Biochemist: The target is the archaeal DNA-directed RNA polymerase subunit Rpo4: MEEEYVSLAEMKGLLEKEKAARGELNQEQQYSLGHASTFAKIDPAKVPALVKELMAIPMMSPFNAAKIADLQPTHLDDVRAIFAKERFSLPKEDAEKVLEIVRNHQ

The starting nanobody, numbered sequentially along its chain, is: QVQLQESGGGLVQAGGSLRLSCKASGITEPILMDTWYRQAPGKERELVALIFLTGIAYTVDSVKGRFTISRDNVQNTVYLEMNNLKPEDTAVYYCNAALGNPTEDYWGQGTQVTVSS

Predicted complex (target, then binder):
Amino acid sequence: MEEEYVSLAEMKGLLEKEKAARGELNQEQQYSLGHASTFAKIDPAKVPALVKELMAIPMMSPFNAAKIADLQPTHLDDVRAIFAKERFSLPKEDAEKVLEIVRNHQ
Amino acid sequence: QVQLQESGGGLVQAGGSLRLSCKASGITEPILMDTWYRQAPGKERELVALIFLTGIAYTVDSVKGRFTISRDNVQNTVYLEMNNLKPEDTAVYYCNAALGNPTEDYWGQGTQVTVSS
């Protein structure tokens, strides 16, 4: 059974749908909506080059490359979390390369 | 082999709408990412919108709220719905598909969109 990933854009949509259904969001939901709206900002023009470089890393999947583009990780723990559901561990060297690639396409 | 066929371009008045389609054929592995680009005369080609295999999509600020990218995975077709069109949207629109191989992507022939004032 395929594991589900919820992007920042999808989280924004879910919270906006809840707001429409209930008329308002509680404080935690309002904070989460603001966070998702803020962090879903990557320059789209940089995404194709970012993804192309990511896909050169061994064991990188299209799914995880898309997650990295969306989440813009800044720490090794963020990268590890993206790969946490995989049947393998991304080597530290490759995880560091992910961070370098992300920084170079900001 | 892999071919991308664009359709839906044409002449439209400002404020009008168009829906571009890009159908992929000859696909032997999943498309990682579909992108729409455009190029106006005398300008560099620019990204307009992209969509991942996951469904995550991005649009550039200049068309945000007016253009929507979507994908039909059954038909291997990506769409660009363009609303409230402006003369500055006049360009040749190209689709691009990047496959699971990171060095391999394919381009459509381009379709002209002309927005009259």

All structures and changes in binding here come from computation, not measurement.

What happens with T54G/P102T in the binder?

Structural biologist: T54 rests against target F63, and P102 grazes target M55. The pair is predicted to be harmless but no help, so the starting design remains our reference, the best so far. Glycine keeps only a faint touch on F63, and T102 has no steady partner.

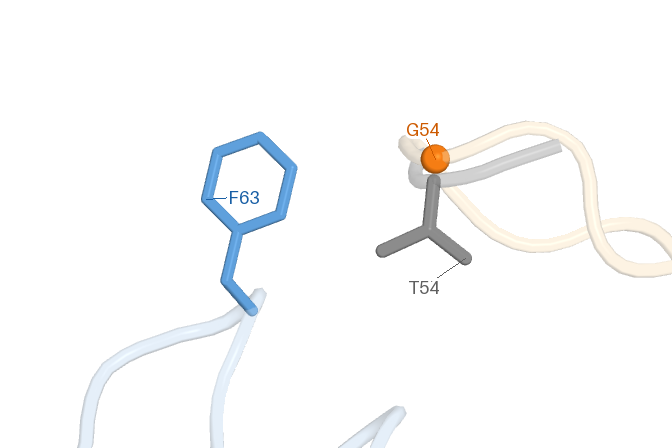
Binder T54G beside target F63, with the old side chain gray, the new one orange and target residues blue. Here and below, any dashes link polar atoms that lie close in one sampled model; a bond that most other predictions lack is treated as absent in the text.

Biochemist: What about L50P?

Structural biologist: L50, in CDR2, sits against target V47. The predicted effect is negative. No reliable pose emerges; proline may distort the backbone while removing leucine's nonpolar reach.

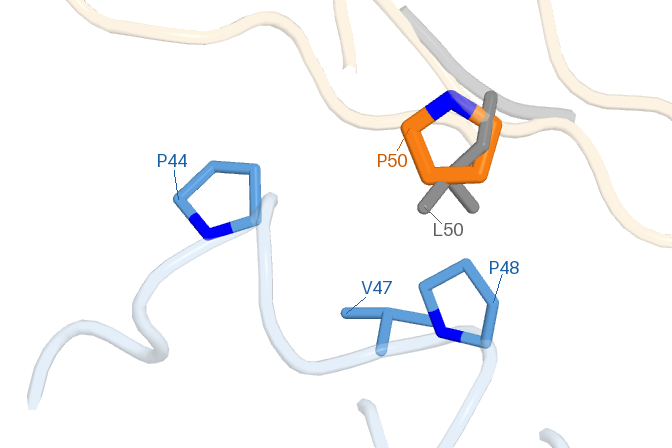
Binder L50P with target P44, V47 and P48.

Biochemist: How does Y58E/P102L fare?

Structural biologist: Y58 lies against target I42 and P44 and hydrogen-bonds to D70, while P102 skims target M55. The calculation is indifferent, and the reference stays. E58 keeps P44 but brings a like charge near D70, and L102 meets target V51 and M55. Binder L32 loses target V51, and binder F52 loses target A69. The new nonpolar contacts may offset those costs.

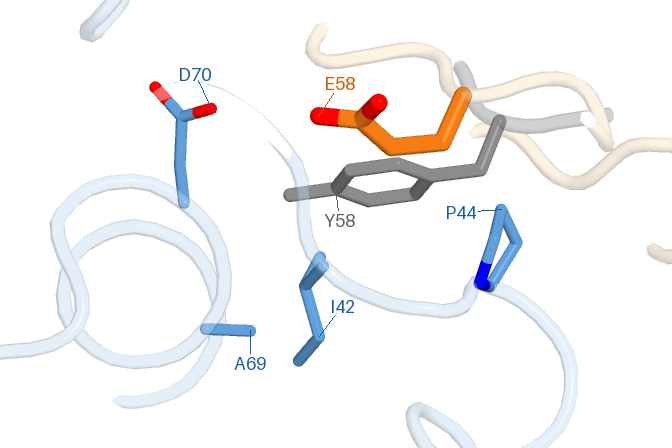
Binder Y58E with target I42, P44, A69 and D70.

Biochemist: And L53I/P102T?

Structural biologist: L53 in CDR2 only brushes target P62, as P102 in CDR3 does target M55. This is a predicted gain, and both mutations enter the reference. I53 settles against target P62 and F63, while T102 makes no lasting contact. Binder L50 picks up target P44, and binder I56 eases off target D70. Isoleucine's branching may fit the proline and aromatic ring better, though neither mutation is tested alone.

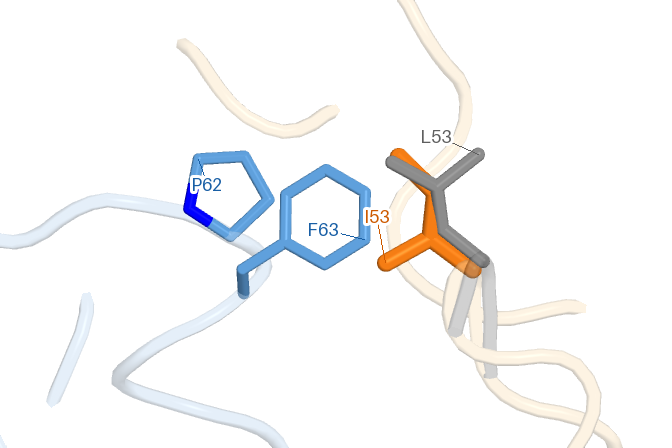
Binder L53I with target P62 and F63.

Biochemist: What does Y58R/G100A do?

Structural biologist: Y58 engages target I42, P44 and D70; G100 in CDR3 lightly touches target M55 and P62. The candidate is disfavored by the calculation. Without a dependable pose, I cannot assign the loss to either mutation.

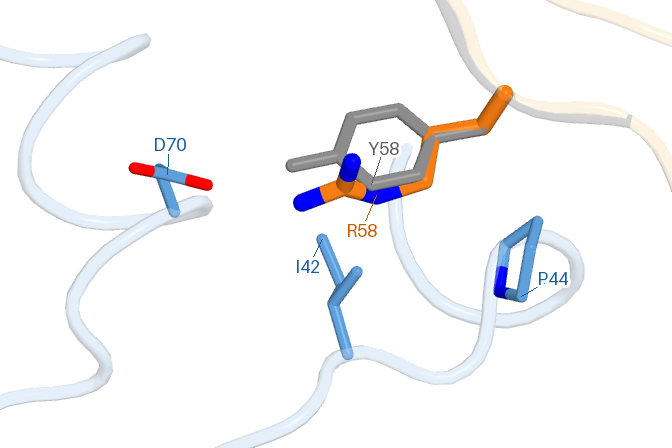
Binder Y58R overlaid on the reference pose, with target I42, P44 and D70.

Biochemist: What about T54R alone?

Structural biologist: T54, in CDR2, leans on target F63. The mutation is predicted to be very harmful. The binder's placement becomes uncertain. Since glycine seems tolerated here, arginine may bring too much bulk or an ill-placed charge.

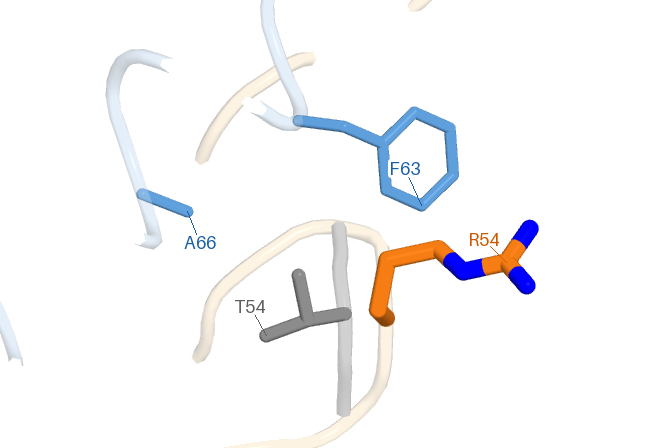
Binder T54R overlaid on the reference pose, with target F63 and A66.

Biochemist: And A57T?

Structural biologist: A57 is in CDR2 but has no stable contact with the target. The predicted effect is neutral, so alanine stays. Threonine finds no partner either, which probably explains the tolerance. Nearby, binder I56 regains target D70 and binder L50 loses target P44.

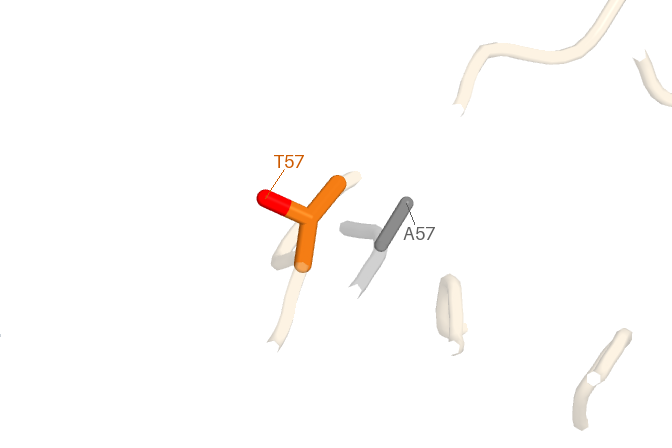
Binder A57T, with no target residue near enough to draw.

Biochemist: How does I53L/T54D compare?

Structural biologist: I53 covers target P62 and F63, and T54 shares F63. The pair is computed to be unfavorable. Both new residues still reach F63, but position 53 loses P62, and binder L50 trades target P44 for P48. The lost P62 contact could be responsible, as could a carboxylate beside an aromatic ring.

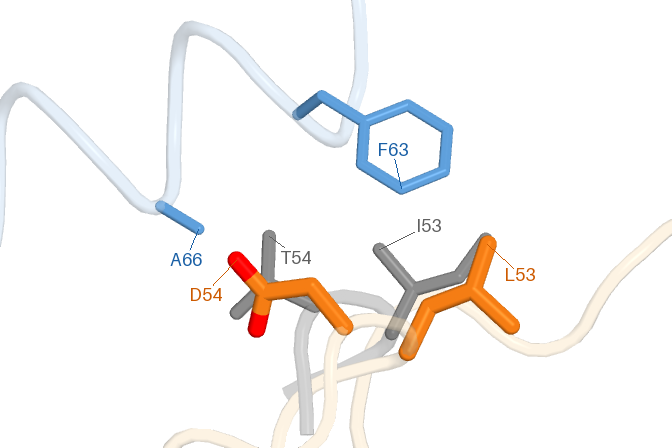
Binder I53L/T54D with target F63 and A66.

Biochemist: What comes of F52H/I56V?

Structural biologist: Both are in CDR2. F52 occupies a nonpolar patch formed by target V47, V51, A66 and A69, while I56 just reaches target D70. There is a large predicted loss. No convincing pose results. Polar histidine plausibly suits that patch poorly, though the shorter valine may contribute.

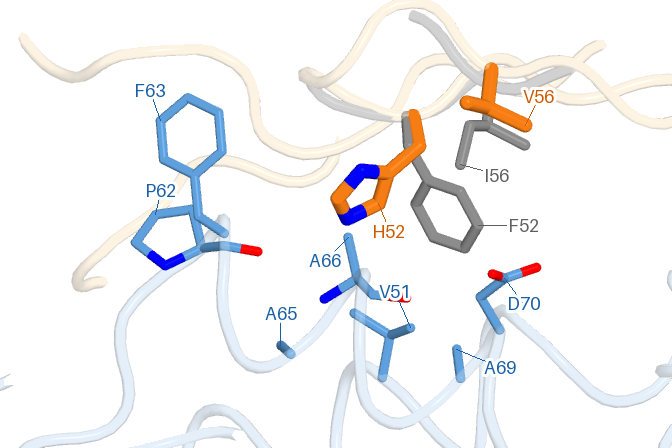
Binder F52H/I56V overlaid on the reference pose, with target residues including V51, A66, A69 and D70.

Biochemist: And L50I/D105W?

Structural biologist: L50 contacts target P44 and V47, and D105 in CDR3 grazes target K52. The calculation strongly disfavors this candidate. Its pose is unresolved, so I can only suggest causes: altered branching at 50, or a bulky ring replacing an acid near lysine.

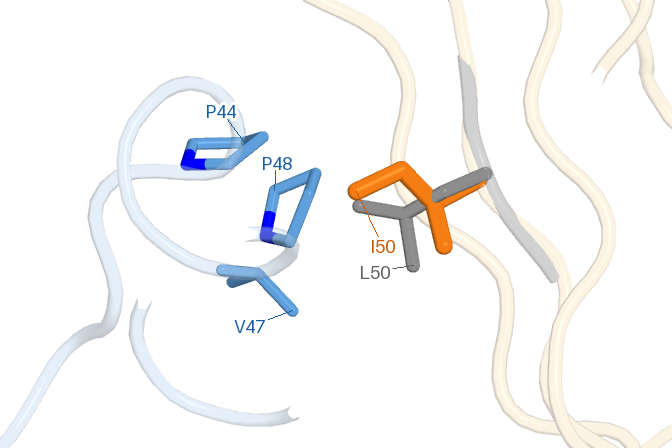
Binder L50I overlaid on the reference pose, with target P44, V47 and P48.

Biochemist: What about L50M by itself?

Structural biologist: It replaces the same leucine against target P44 and V47. The predicted effect is strongly negative. Again there is no trustworthy pose. Methionine is also nonpolar, so together with the proline and isoleucine candidates, this suggests that leucine's particular shape matters.

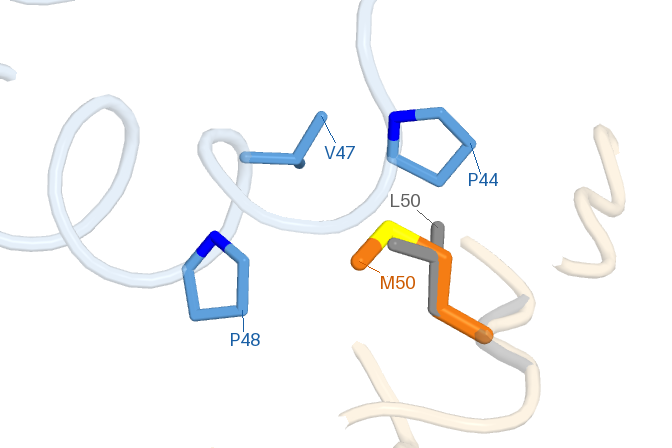
Binder L50M overlaid on the reference pose, with target P44, V47 and P48.

Biochemist: How does F52Y/D105V do?

Structural biologist: F52 sits among target V47, V51, A66 and A69, with D105 at the edge of target K52. The pair is computed to be highly unfavorable. The binder cannot be placed with confidence. Burying tyrosine's hydroxyl in a nonpolar patch could be costly, and so could removing the acid.

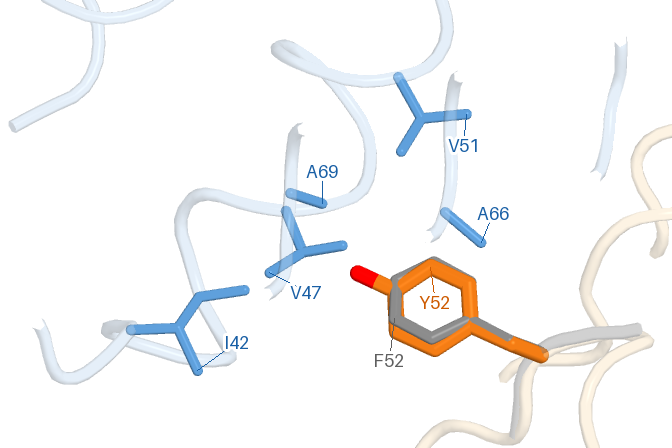
Binder F52Y overlaid on the reference pose, with target I42, V47, V51, A66 and A69.

Biochemist: What happens with A98I?

Structural biologist: A98, in CDR3, has no steady hold on the target. The mutation brings a large predicted gain and joins the reference. I98 reaches target P48 and K52, probably filling space that alanine leaves empty beside the proline ring and lysine's hydrocarbon stem. Binder M33 also gains target V47, while binder F52 loses target V51.

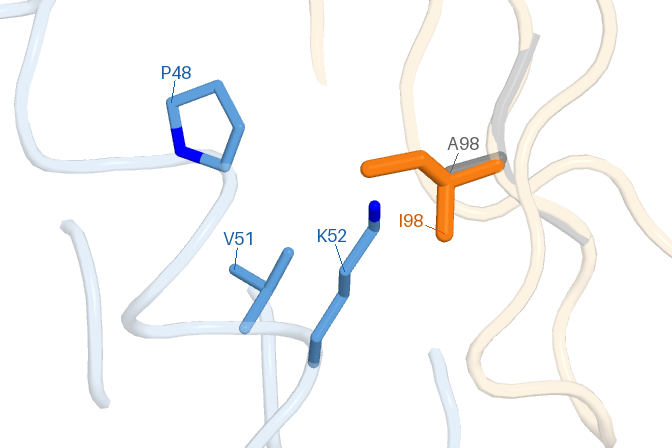
Binder A98I with target P48, V51 and K52.

Biochemist: And Y58L/D105L?

Structural biologist: Y58 lies against target I42, P44 and D70, hydrogen-bonding to the last, and D105 now forms a salt bridge with target K52. This candidate is predicted to be very harmful. It yields no reliable pose. Leucine side chains can supply neither polar interaction, a likely cause, but the two effects cannot be separated.

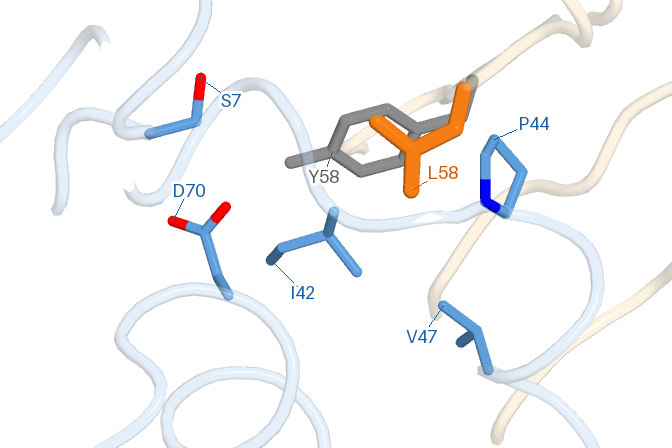
Binder Y58L with target S7, I42, P44, V47 and D70.

Biochemist: What about I56M/T103Y?

Structural biologist: I56 rests on target Y5, and T103 in CDR3 skims target K52. The predicted effect is strongly negative. M56 lies against target S7 and D70, and Y103 contacts target M55 and hydrogen-bonds to its backbone. Binder I98 loses target P48, which may matter, but the contacts do not readily explain so large a loss.

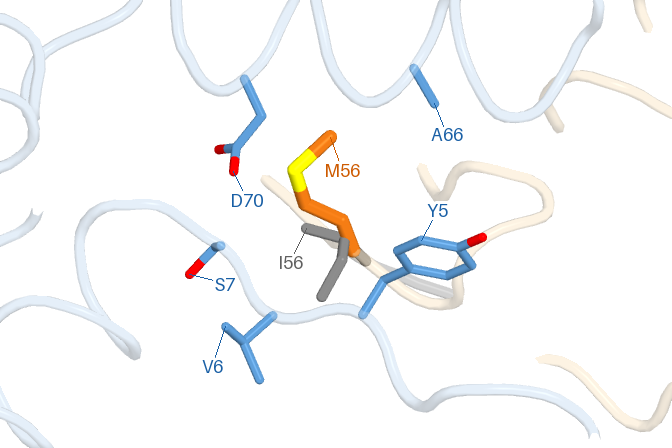
Binder I56M with target Y5, V6, S7, A66 and D70.

Biochemist: How does F52L fare?

Structural biologist: F52 currently touches target V47, A66 and A69. Leucine is favored by the calculation and is carried forward. It retains only A66, but binder T54 gains target A66 and binder T103 gains target M55. A smaller side chain that remains nonpolar may let the surrounding loops settle closer.

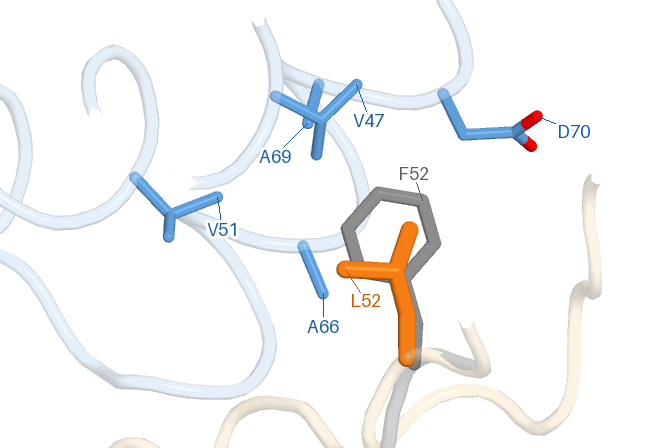
Binder F52L with target V47, V51, A66, A69 and D70.

Biochemist: And E29G/Y58R?

Structural biologist: E29, in CDR1, has no regular partner; Y58 contacts target I42 and P44 and hydrogen-bonds to D70. The pair is computed to be favorable and becomes the reference. G29 also lacks a partner, while R58 keeps I42 and P44 and hydrogen-bonds to the backbone of target A69 and D70. Binder L52 gains target V47, and binder T54 adds target K67 and a hydrogen bond to D70.

Arginine's long stem and hydrogen-bond donors may suit this site. Yet Y58R is part of a predicted loss when paired with G100A on an earlier reference, so its partner mutation or its surroundings probably matter, and it cannot take sole credit.

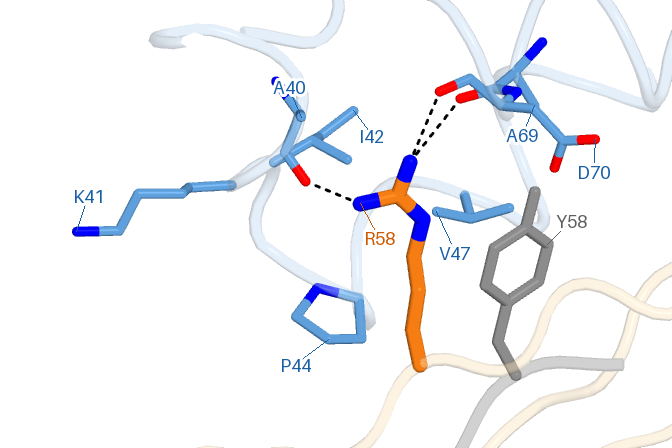
Binder Y58R with target residues including I42, P44, A69 and D70.

Biochemist: Which design is best overall?

Structural biologist: That one, carrying E29G/F52L/L53I/Y58R/A98I/P102T. It shows a large predicted gain over the start and has a confidently modelled interface. Its sequence is: QVQLQESGGGLVQAGGSLRLSCKASGITGPILMDTWYRQAPGKERELVALILITGIARTVDSVKGRFTISRDNVQNTVYLEMNNLKPEDTAVYYCNAILGNTTEDYWGQGTQVTVSS

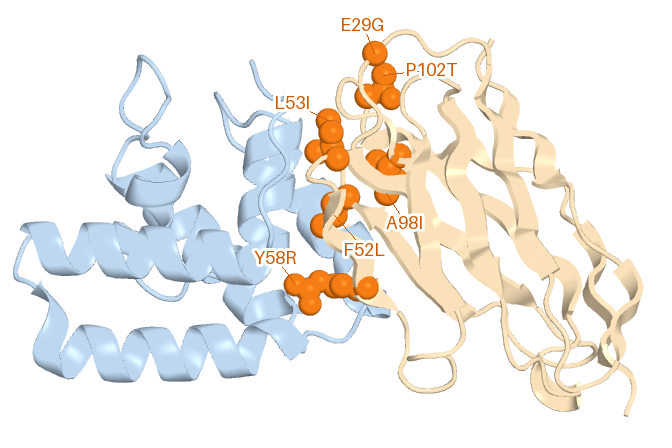
The whole final complex, with the target pale blue, the binder pale orange and side chains that differ from the start as orange spheres.

Biochemist: What does this target want from a binder?

Structural biologist: The predictions favor closely fitted aliphatic side chains on its nonpolar helical surface. In CDR2, that means L50 against target P44 and V47, L52 against V47 and A66, and I53 against P62 and F63. In CDR3, I98 against target P48 and K52 gives the clearest gain from a single mutation. Binder L32 and M33 in CDR1 and framework L47 and V60 extend the contact, though no candidate tests them.

Around that core, the favored design pairs binder T54 with target D70, binder R58 with the target backbone at A69 and D70, and binder D105 with target K52. Tyrosine also serves at 58.

The calculations argue against replacing binder L50, even with methionine, and against arginine at 54. With less certainty, because the mutations come in pairs, they discourage polar rings at 52, aspartate at 54, losing the acid at 105, and methionine at 56 together with tyrosine at 103.